Scientist: An aspartate on one of the target's helices sits where the antibody's heavy and light chains meet, ringed by their hydrogen bonds. The target is the co-chaperone DjlA N-terminal domain-containing protein from Lentilactobacillus curieae, and the binder is an antibody Fv.

Target sequence: MNNEQLENRIELLTDAVGELADRLGNTNENPISLSLLCLDYGITLEQRDSIVSGFFRLADYDENLDTIALPKYRKVVEDALTGSQTLSADINNRLVITLIQAATVFPVHGLSELTDHLELGMDYDSVFDQTD

Starting heavy and light chains: VH: QVQLQQSDAELVKPGASVKISCKASGYTFKSDYRHWVKQKPEQGLEWIGYIYPGKGETKYNEKFKGKATLTADKSSSTAYMQLNSLTSEDSAVYFCKMYRPYYWGQGTTLTVSS VL: DIVMTQSQKFMSTSLGNRVSVTCKASQNIFVMVAWFQQKPGQSPKTLIYSATDRYSGVPDRFTGSGSGTDFTLTINNVQSEDLAEYFCQQYAYNPHTFGGGTKLEIK

Backbone model:
Amino acid sequence: MNNEQLENRIELLTDAVGELADRLGNTNENPISLSLLCLDYGITLEQRDSIVSGFFRLADYDENLDTIALPKYRKVVEDALTGSQTLSADINNRLVITLIQAATVFPVHGLSELTDHLELGMDYDSVFDQTD
Amino acid sequence: QVQLQQSDAELVKPGASVKISCKASGYTFKSDYRHWVKQKPEQGLEWIGYIYPGKGETKYNEKFKGKATLTADKSSSTAYMQLNSLTSEDSAVYFCKMYRPYYWGQGTTLTVSS
Amino acid sequence: DIVMTQSQKFMSTSLGNRVSVTCKASQNIFVMVAWFQQKPGQSPKTLIYSATDRYSGVPDRFTGSGSGTDFTLTINNVQSEDLAEYFCQQYAYNPHTFGGGTKLEIK
């Protein structure tokens, strides 16, 4: 299989996944697939794995599993994306929230507890601006 | 210090049911996910499932659906696992463990014998 | 189900040596690996969680490493009390699954 054939197969697979995700209710407000979200934002496989691992470490040890923890999760995303940056320098807080929600496809206890405190459509900018 | 105290060893006949308890004492965390694990010498360790009393949530390994039923008494910090329709294949040591802190109970030996 | 493979069933070493116990996952589990020590006649004791984080009270000579599919528990300066069986466990997916164990013998 040559590179052109491989690229065509990848494009068809990406479209097929998008079509299936749409049928399953995937939206910006209800992300059902972390990997599809990463594709949409140009987040690489290595960056995705770094984000997920950082989220899981926080979920495993952080006793504060509510919105006060959000600055730590933003830090995980920032660290993962600035090493080989393909996005803008300013990471959107809504992207951080969306990544957390999408990562609940993995049954990690602490992460699901954190998302229980997140309300759709709420603005958390003041929480993210806290430094400690 | 957190401690998980399990009920005593059981010797039962095939077809019976047993209910194993796991009581947490000492320092408690906000979340009390109580997991159950089966250990047989030749078959290793198998995850049975968990119960989270705070949300009334249970999850089971498909292999143990219908065999195991997980319940809890939140006021006493005690989780229970009932095993039904016992056979010799159910003879094992059963552990409870916590998600955080990652602590294991002492184990409950179940022997199913004619 | 995710298969956790510990290829070495038995290992033998001497006091003071370094030993490495390996664990391979059948698919990417990120860092969601725990390591347990089980001494003869006892219940398991958690050593490592999140692949690398030592649980409270675990000596510094126990070190976890790896991510993705390949994970290692390293025991430096092996002591006589380290005679035990060592298991890995993944908890990224349900059902949680365990490695088959590695029995460490100290001569």
């Amino acid at each position: 299989m040559n590179n052109e054939q491989l690229e065509n197969r990848i494009e068809l697979l990406t479209d097929a996944v998008g079509e299936l995700a749409d049928r399953l209710g995937n939206t910006n407000e209800n992300p059902i697939s972390l990997s599809l979200l990463c594709l949409d934002y140009g987040i690489t496989l290595e960056q995705r794995d770094s984000i997920v691992s950082g989220f899981f470490r926080l979920a495993d040890y952080d006793e504060n599993l509510d919105t006060i923890a959000l600055p730590k999760y933003r830090k995980v995303v920032e660290d993962a994306l600035t090493g080989s940056q393909t996005l803008s320098a300013d990471i959107n807080n809504r992207l951080v929230i969306t990544l957390i929600q999408a990562a609940t496809v993995f049954p990690v206890h602490g992460l699901s507890e954190l998302t229980d405190h997140l309300e759709l459509g709420m603005d958390y900018d003041s929480v993210f601006d806290q430094t400690d | 210090q957190v401690q998980l105290q399990q009920s005593d060893a059981e010797l039962v006949k095939p077809g019976a049911s047993v209910k194993i308890s796991c009581k947490a004492s000492g320092y408690t965390f906000k979340s009390d996910y109580r997991h159950w694990v089966k250990q047989k010498p030749e078959q290793g360790l198998e995850w049975i499932g968990y119960i989270y009393p705070g949300k009334g949530e249970t999850k089971y390994n498909e292999k143990f659906k219908g065999k195991a039923t997980l319940t809890a008494d939140k006021s006493s910090s005690t989780a229970y696992m009932q095993l039904n329709s016992l056979t010799s294949e159910d003879s094992a040591v059963y552990f409870c463990k916590m998600y955080r802190p990652y602590y294991w109970g002492q184990g409950t030996t179940l022997t199913v014998s004619s | 189900d995710i298969v956790m493979t510990q290829s070495q069933k038995f290992m033998s070493t001497s006091l003071g040596n370094r030993v490495s116990v390996t664990c391979k996952a059948s698919q990417n589990i990120f860092v969601m690996v725990a390591w347990f020590q089980q001494k003869p006649g006892q219940s398991p004791k958690t050593l490592i969680y999140s692949a690398t984080d030592r649980y409270s009270g675990v000596p510094d000579r126990f070190t976890g490493s790896g991510s993705g599919t390949d994970f290692t528990l390293t025991i430096n300066n092996v002591q006589s009390e380290d005679l035990a069986e060592y298991f890995c466990q993944q908890y990224a997916y349900n059902p949680h699954t365990f490695g088959g164990g590695t029995k460490l013998e100290i001569k």

How does the Fv sit on this site?

Colleague: All the structures and binding effects here are inferred by computation, not observed. Numbering runs sequentially along each chain, with no antibody scheme. That aspartate is target D60. The light chain also covers target R57 and a hydrophobic patch around F56 and F106, while the heavy chain reaches target H109, E113 and D116.

Scientist: The starting design is our baseline. What happens with light D53T+Y93M?

Colleague: Predicted affinity rises, and this becomes the baseline. In CDR-L2, light D53 forms a salt bridge with target R57, whereas threonine only grazes it. In CDR-L3, methionine takes over the tyrosine's contact with target F106. A flexible, nonpolar side chain may fit that ring better, but the contacts don't explain the gain, and neither replacement can be credited alone.

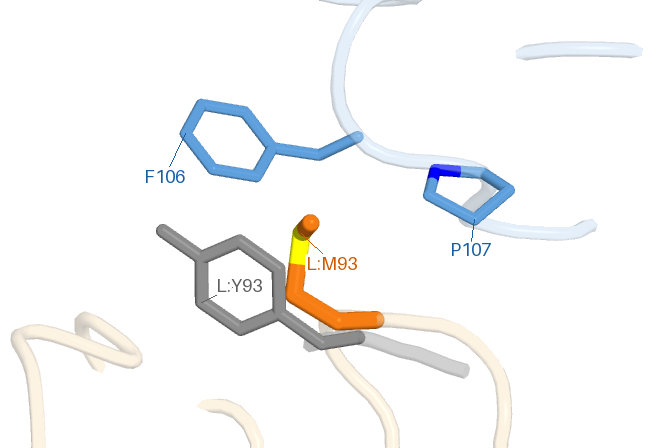
Light Y93M is shown near target F106 and P107, with the old side chain gray, the new one orange and target residues blue. The close-ups each come from a single predicted structure, whose polar contacts are dashed; the description keeps to bonds found in a majority of the models.

Scientist: And heavy K55V, in CDR-H2?

Colleague: It brings a predicted loss. The lysine forms a salt bridge with target D116, while valine, short and uncharged, makes no lasting contact with the target. That charge pair probably contributes, so the lysine stays.

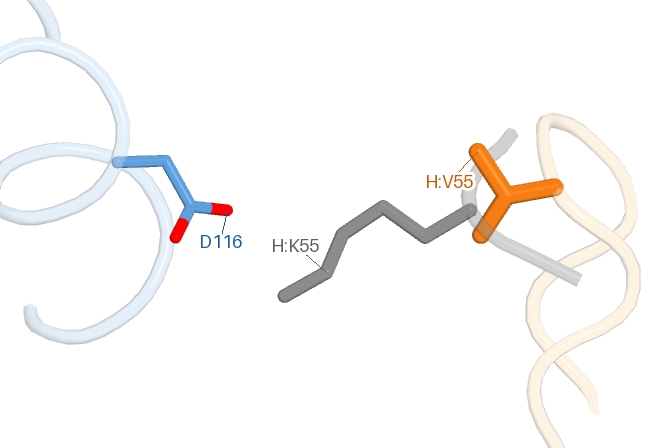
Heavy K55V is shown with target D116.

Scientist: What does light T53A do?

Colleague: Computed binding is essentially unchanged. Threonine only brushes target R57, and alanine has no consistent contact at all, so there seems to be little to lose. The baseline keeps threonine.

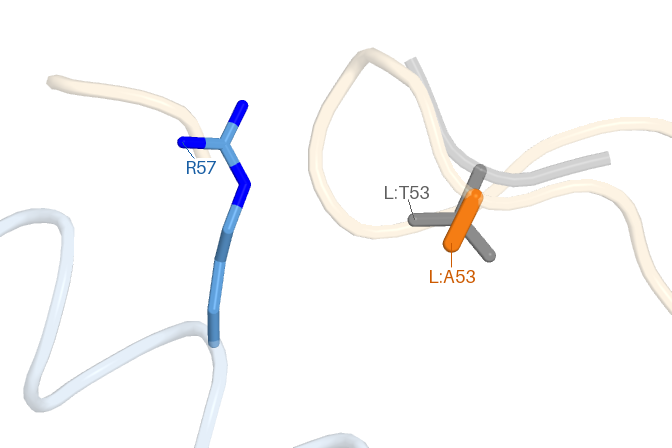
Light T53A is shown beside target R57.

Scientist: How about heavy Y27F+Y33R, both in CDR-H1?

Colleague: The pair is strongly disfavored by the calculation. Heavy Y27 has no stable contact with the target, but heavy Y33 lies against target H109 and E113. After the replacements, the complex can't be modelled reliably, so there are no new contacts to interpret. Arginine might look like a partner for the glutamate, yet it removes a ring from beside the histidine. That is the likelier cause, although position 27 could affect the loop's shape. Both tyrosines stay.

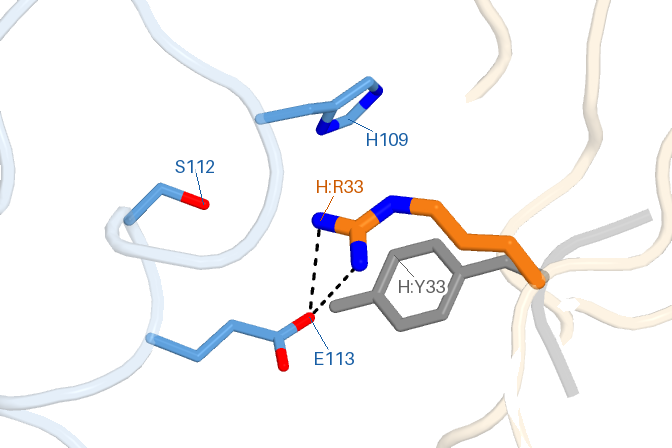
Heavy Y33R is shown with target H109, S112 and E113.

Scientist: What about light Y91F, in CDR-L3?

Colleague: It is expected to hurt, so we keep the tyrosine. Light Y91 rests against target D60 and hydrogen bonds to it. Phenylalanine lacks the hydroxyl and contacts target F56 instead. I infer that the added hydrophobic contact doesn't make up for leaving the aspartate without this partner.

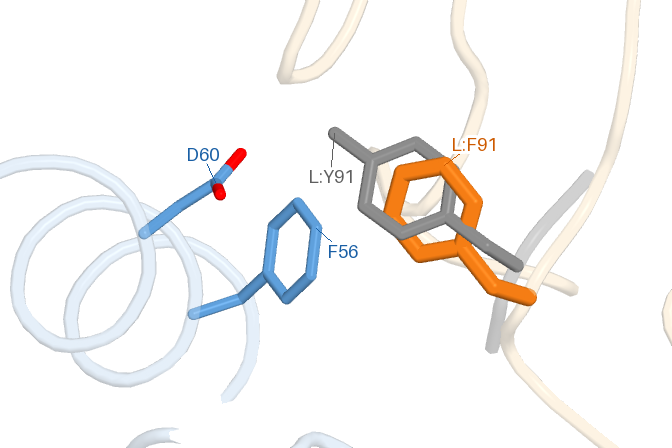
Light Y91F is shown with target F56 and D60.

Scientist: In CDR-L2, how does light S50L+T52S fare?

Colleague: Predicted affinity falls sharply, and the baseline stands. Light S50 hydrogen bonds to target D60 and makes a backbone hydrogen bond with target R57, which light T52 also bonds to. Leucine presses against target F56, R57 and D60 without those bonds, and the new serine at 52 hardly reaches R57.

Other hydrogen bonds disappear too: light Y91 to target D60, and heavy Y99 and R100 to the backbone of target A59 and D62, respectively. A bulky, nonpolar side chain may be disrupting the whole polar network, though this step doesn't separate the two replacements.

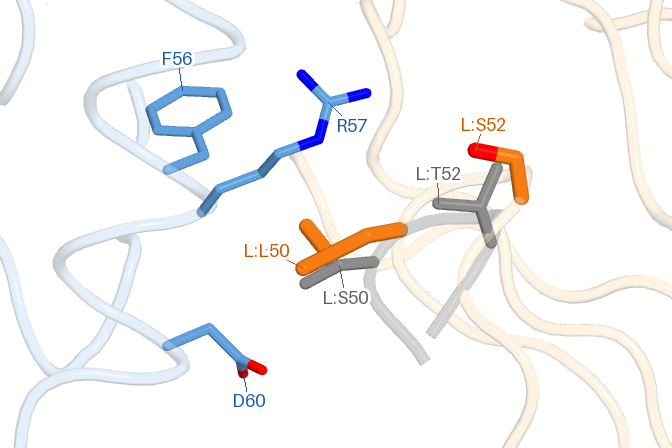
Light S50L+T52S is shown with target F56, R57 and D60.

Scientist: What is the result of light F30G, in CDR-L1?

Colleague: A large predicted loss. The phenylalanine nestles among target D49, V52, F56 and F106, and with glycine the calculation finds no trustworthy binding arrangement. The ring probably anchors the light chain on the hydrophobic patch, and glycine may also loosen the loop. Light F30 stays.

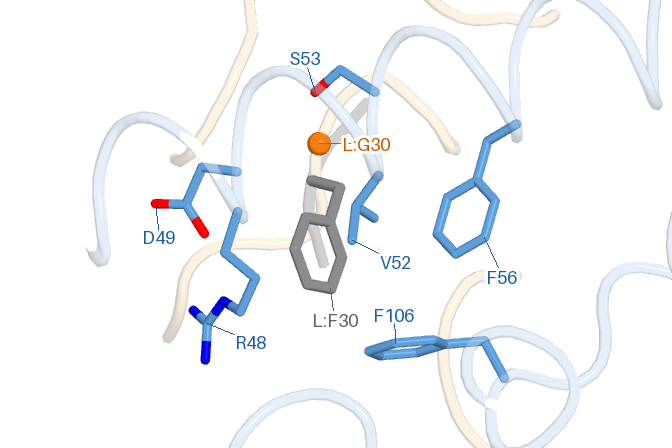
Light F30G is shown with target R48, D49, V52, S53, F56 and F106.

Scientist: Turning to CDR-H3, what about heavy Y99Q+R100F?

Colleague: Computed binding goes down steeply, so neither is kept. Heavy Y99 hydrogen bonds to target D60 and the backbone of A59, and lies against target H109. Glutamine retains only the histidine contact. Heavy R100 bonds to the backbone of target A59, D60 and D62, whereas phenylalanine merely leans on D60 and Y61.

The surroundings shift as well. Heavy K30 and S31 gain hydrogen bonds to target D62, and heavy Y52 gains one to target E113, while heavy S31 lets go of E113 and light Y49 leaves D60. The new bonds apparently can't replace those around D60, but the blame can't be divided between the replacements.

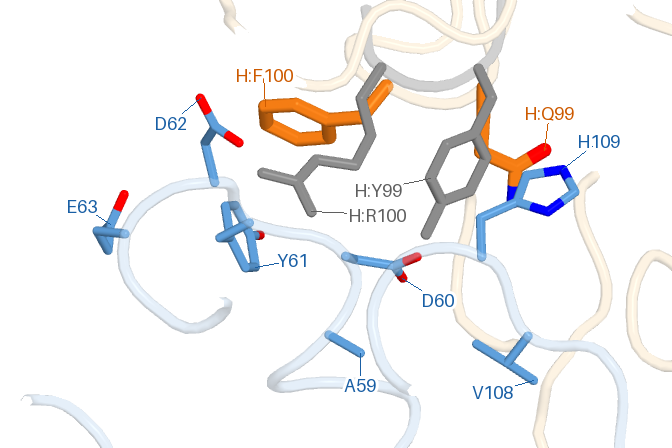
Heavy Y99Q+R100F is shown with target A59, D60, Y61, D62, E63, V108 and H109.

Scientist: And light Y49F, in the framework?

Colleague: Predicted affinity holds about level, and the baseline keeps tyrosine. Either ring sits against target D60, although heavy Y99 loses its bond to the backbone of target A59. Unlike light Y91, this tyrosine makes no hydrogen bond to the aspartate, which may be why its hydroxyl is dispensable.

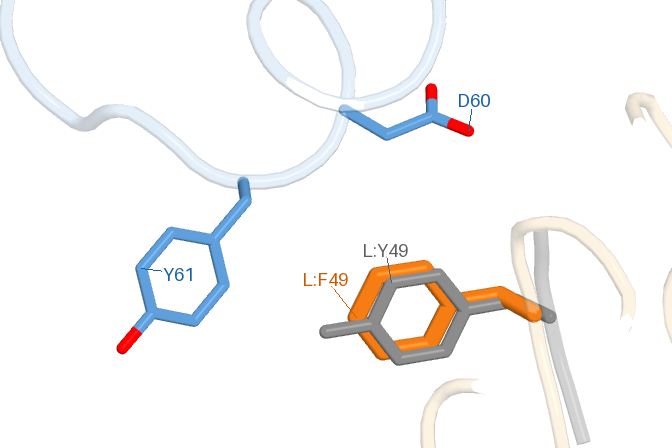
Light Y49F is shown with target D60 and Y61.

Scientist: What comes of heavy Y50I, in CDR-H2?

Colleague: It is expected to hurt badly, and is dropped. Isoleucine still touches target H109, as the tyrosine does, but heavy H35 loses its hydrogen bond to that histidine. The flat ring may hold H109 in position for the bond in a way that a branched side chain can't.

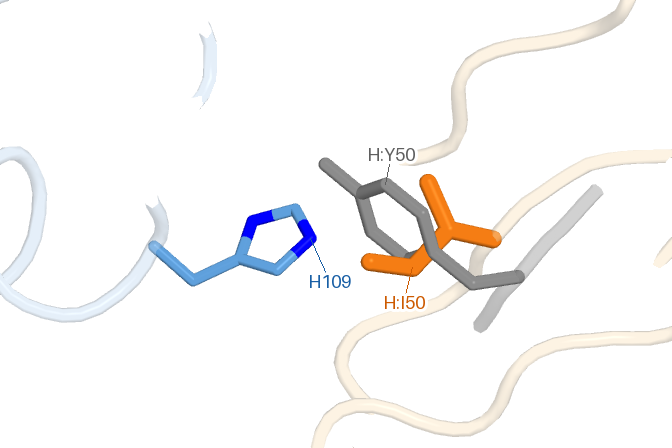
Heavy Y50I is shown beside target H109.

Scientist: How does light A92L, in CDR-L3, compare?

Colleague: It gives a predicted gain and joins the baseline. Alanine only skims target F106 and P107, while leucine reaches far enough to settle against F56 and F106. Neighboring light M93 also picks up contact with target P107, though heavy Y102 loses a hydrogen bond to target D60. Fuller coverage of the hydrophobic patch is the likely benefit.

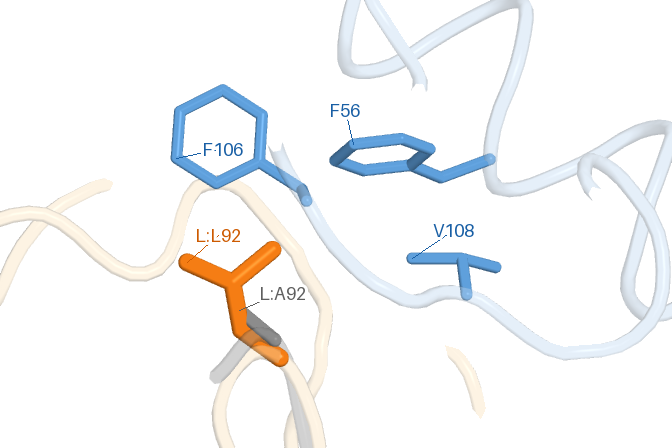
Light A92L is shown with target F56, F106 and V108.

Scientist: And light L92M, at the same position?

Colleague: Computed binding scarcely moves, so leucine remains. Methionine meets the same target rings, F56 and F106. The position seems to reward a nonpolar side chain longer than alanine without being particular about which of these two it gets.

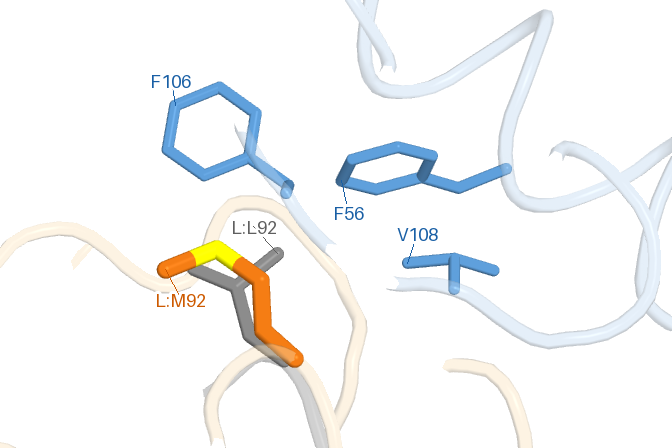
Light L92M is shown with target F56, F106 and V108.

Scientist: What happens with light V31E+Y91K?

Colleague: The calculation disfavors it, leaving the baseline as it is. Light V31, in CDR-L1, lies against target S53 and R57, and glutamate trades that for a salt bridge with R57. Lysine at 91 swaps the tyrosine's hydrogen bond and ring contact for a salt bridge with target D60. Light T53 also gains a hydrogen bond to R57.

The charges match, but charged groups are costly to pull out of water, and close packing is lost. That may explain the result, though either replacement could be responsible.

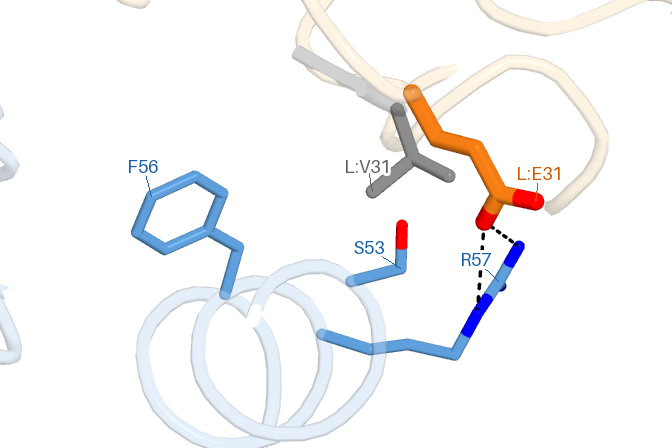
Light V31E is shown with target S53, F56 and R57.

Scientist: What about heavy R100P + light T52D?

Colleague: There is no clear change in predicted affinity, and neither is carried forward. Heavy R100 bonds along the target backbone from A59 to D62, while proline makes no sustained contact. Light D52 turns the threonine's hydrogen bond with target R57 into a salt bridge, and heavy Y102 regains a bond to target D60. Either these gains offset the missing arginine, or it matters less than its contacts suggest.

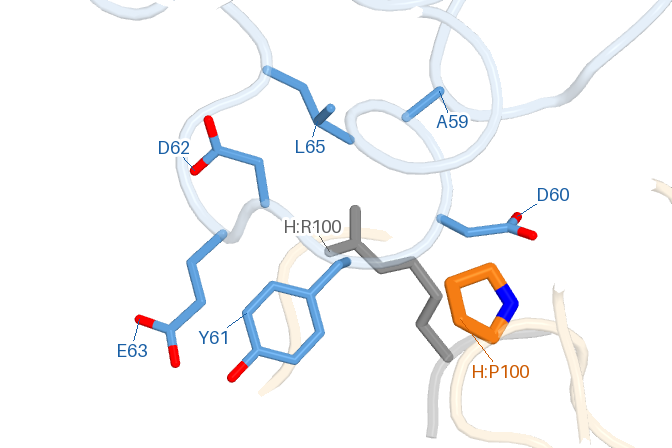
Heavy R100P is shown with target A59, D60, Y61, D62, E63 and L65.

Scientist: Which design comes out best overall?

Colleague: The one carrying light D53T+A92L+Y93M, with the heavy chain unchanged. It shows a large predicted gain over the start, and its interface is modelled with confidence.

Final heavy and light chains: VH: QVQLQQSDAELVKPGASVKISCKASGYTFKSDYRHWVKQKPEQGLEWIGYIYPGKGETKYNEKFKGKATLTADKSSSTAYMQLNSLTSEDSAVYFCKMYRPYYWGQGTTLTVSS VL: DIVMTQSQKFMSTSLGNRVSVTCKASQNIFVMVAWFQQKPGQSPKTLIYSATTRYSGVPDRFTGSGSGTDFTLTINNVQSEDLAEYFCQQYLMNPHTFGGGTKLEIK

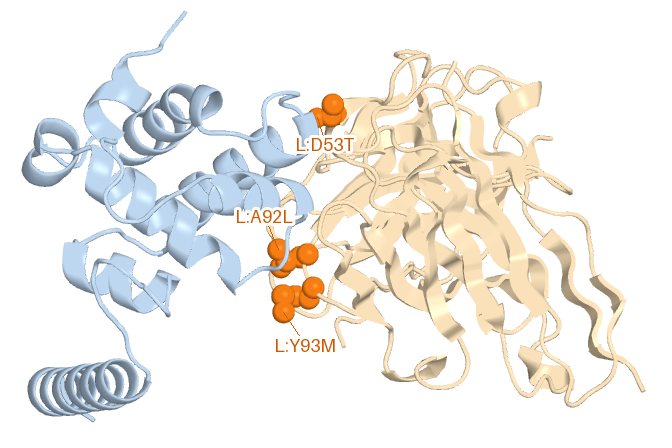
The whole final complex is shown with the target pale blue, the binder pale orange and the side chains that differ from the start as orange spheres.

Scientist: So what does this target want from a binder?

Colleague: On the patch around target F56 and F106, the predictions favor hydrophobic coverage: a ring at light 30 and leucine or methionine at light 92. Methionine at light 93 fits too, though its own share is unknown.

Around target D60, they favor hydroxyl donors, most clearly light Y91 and probably light S50 and heavy Y99. Target H109 appears to want aromatic neighbors, heavy Y50 and probably Y33, along with the hydrogen bond from heavy H35. Opposite target D116, they favor the positive charge of heavy K55.

Light 49 tolerates phenylalanine, light 53 tolerates alanine, and heavy R100 can give way to proline, at least alongside light T52D. The predictions argue against removing the rings at light 30 and heavy 50, crowding D60 with nonpolar bulk, or assuming that a new salt bridge will repay lost packing.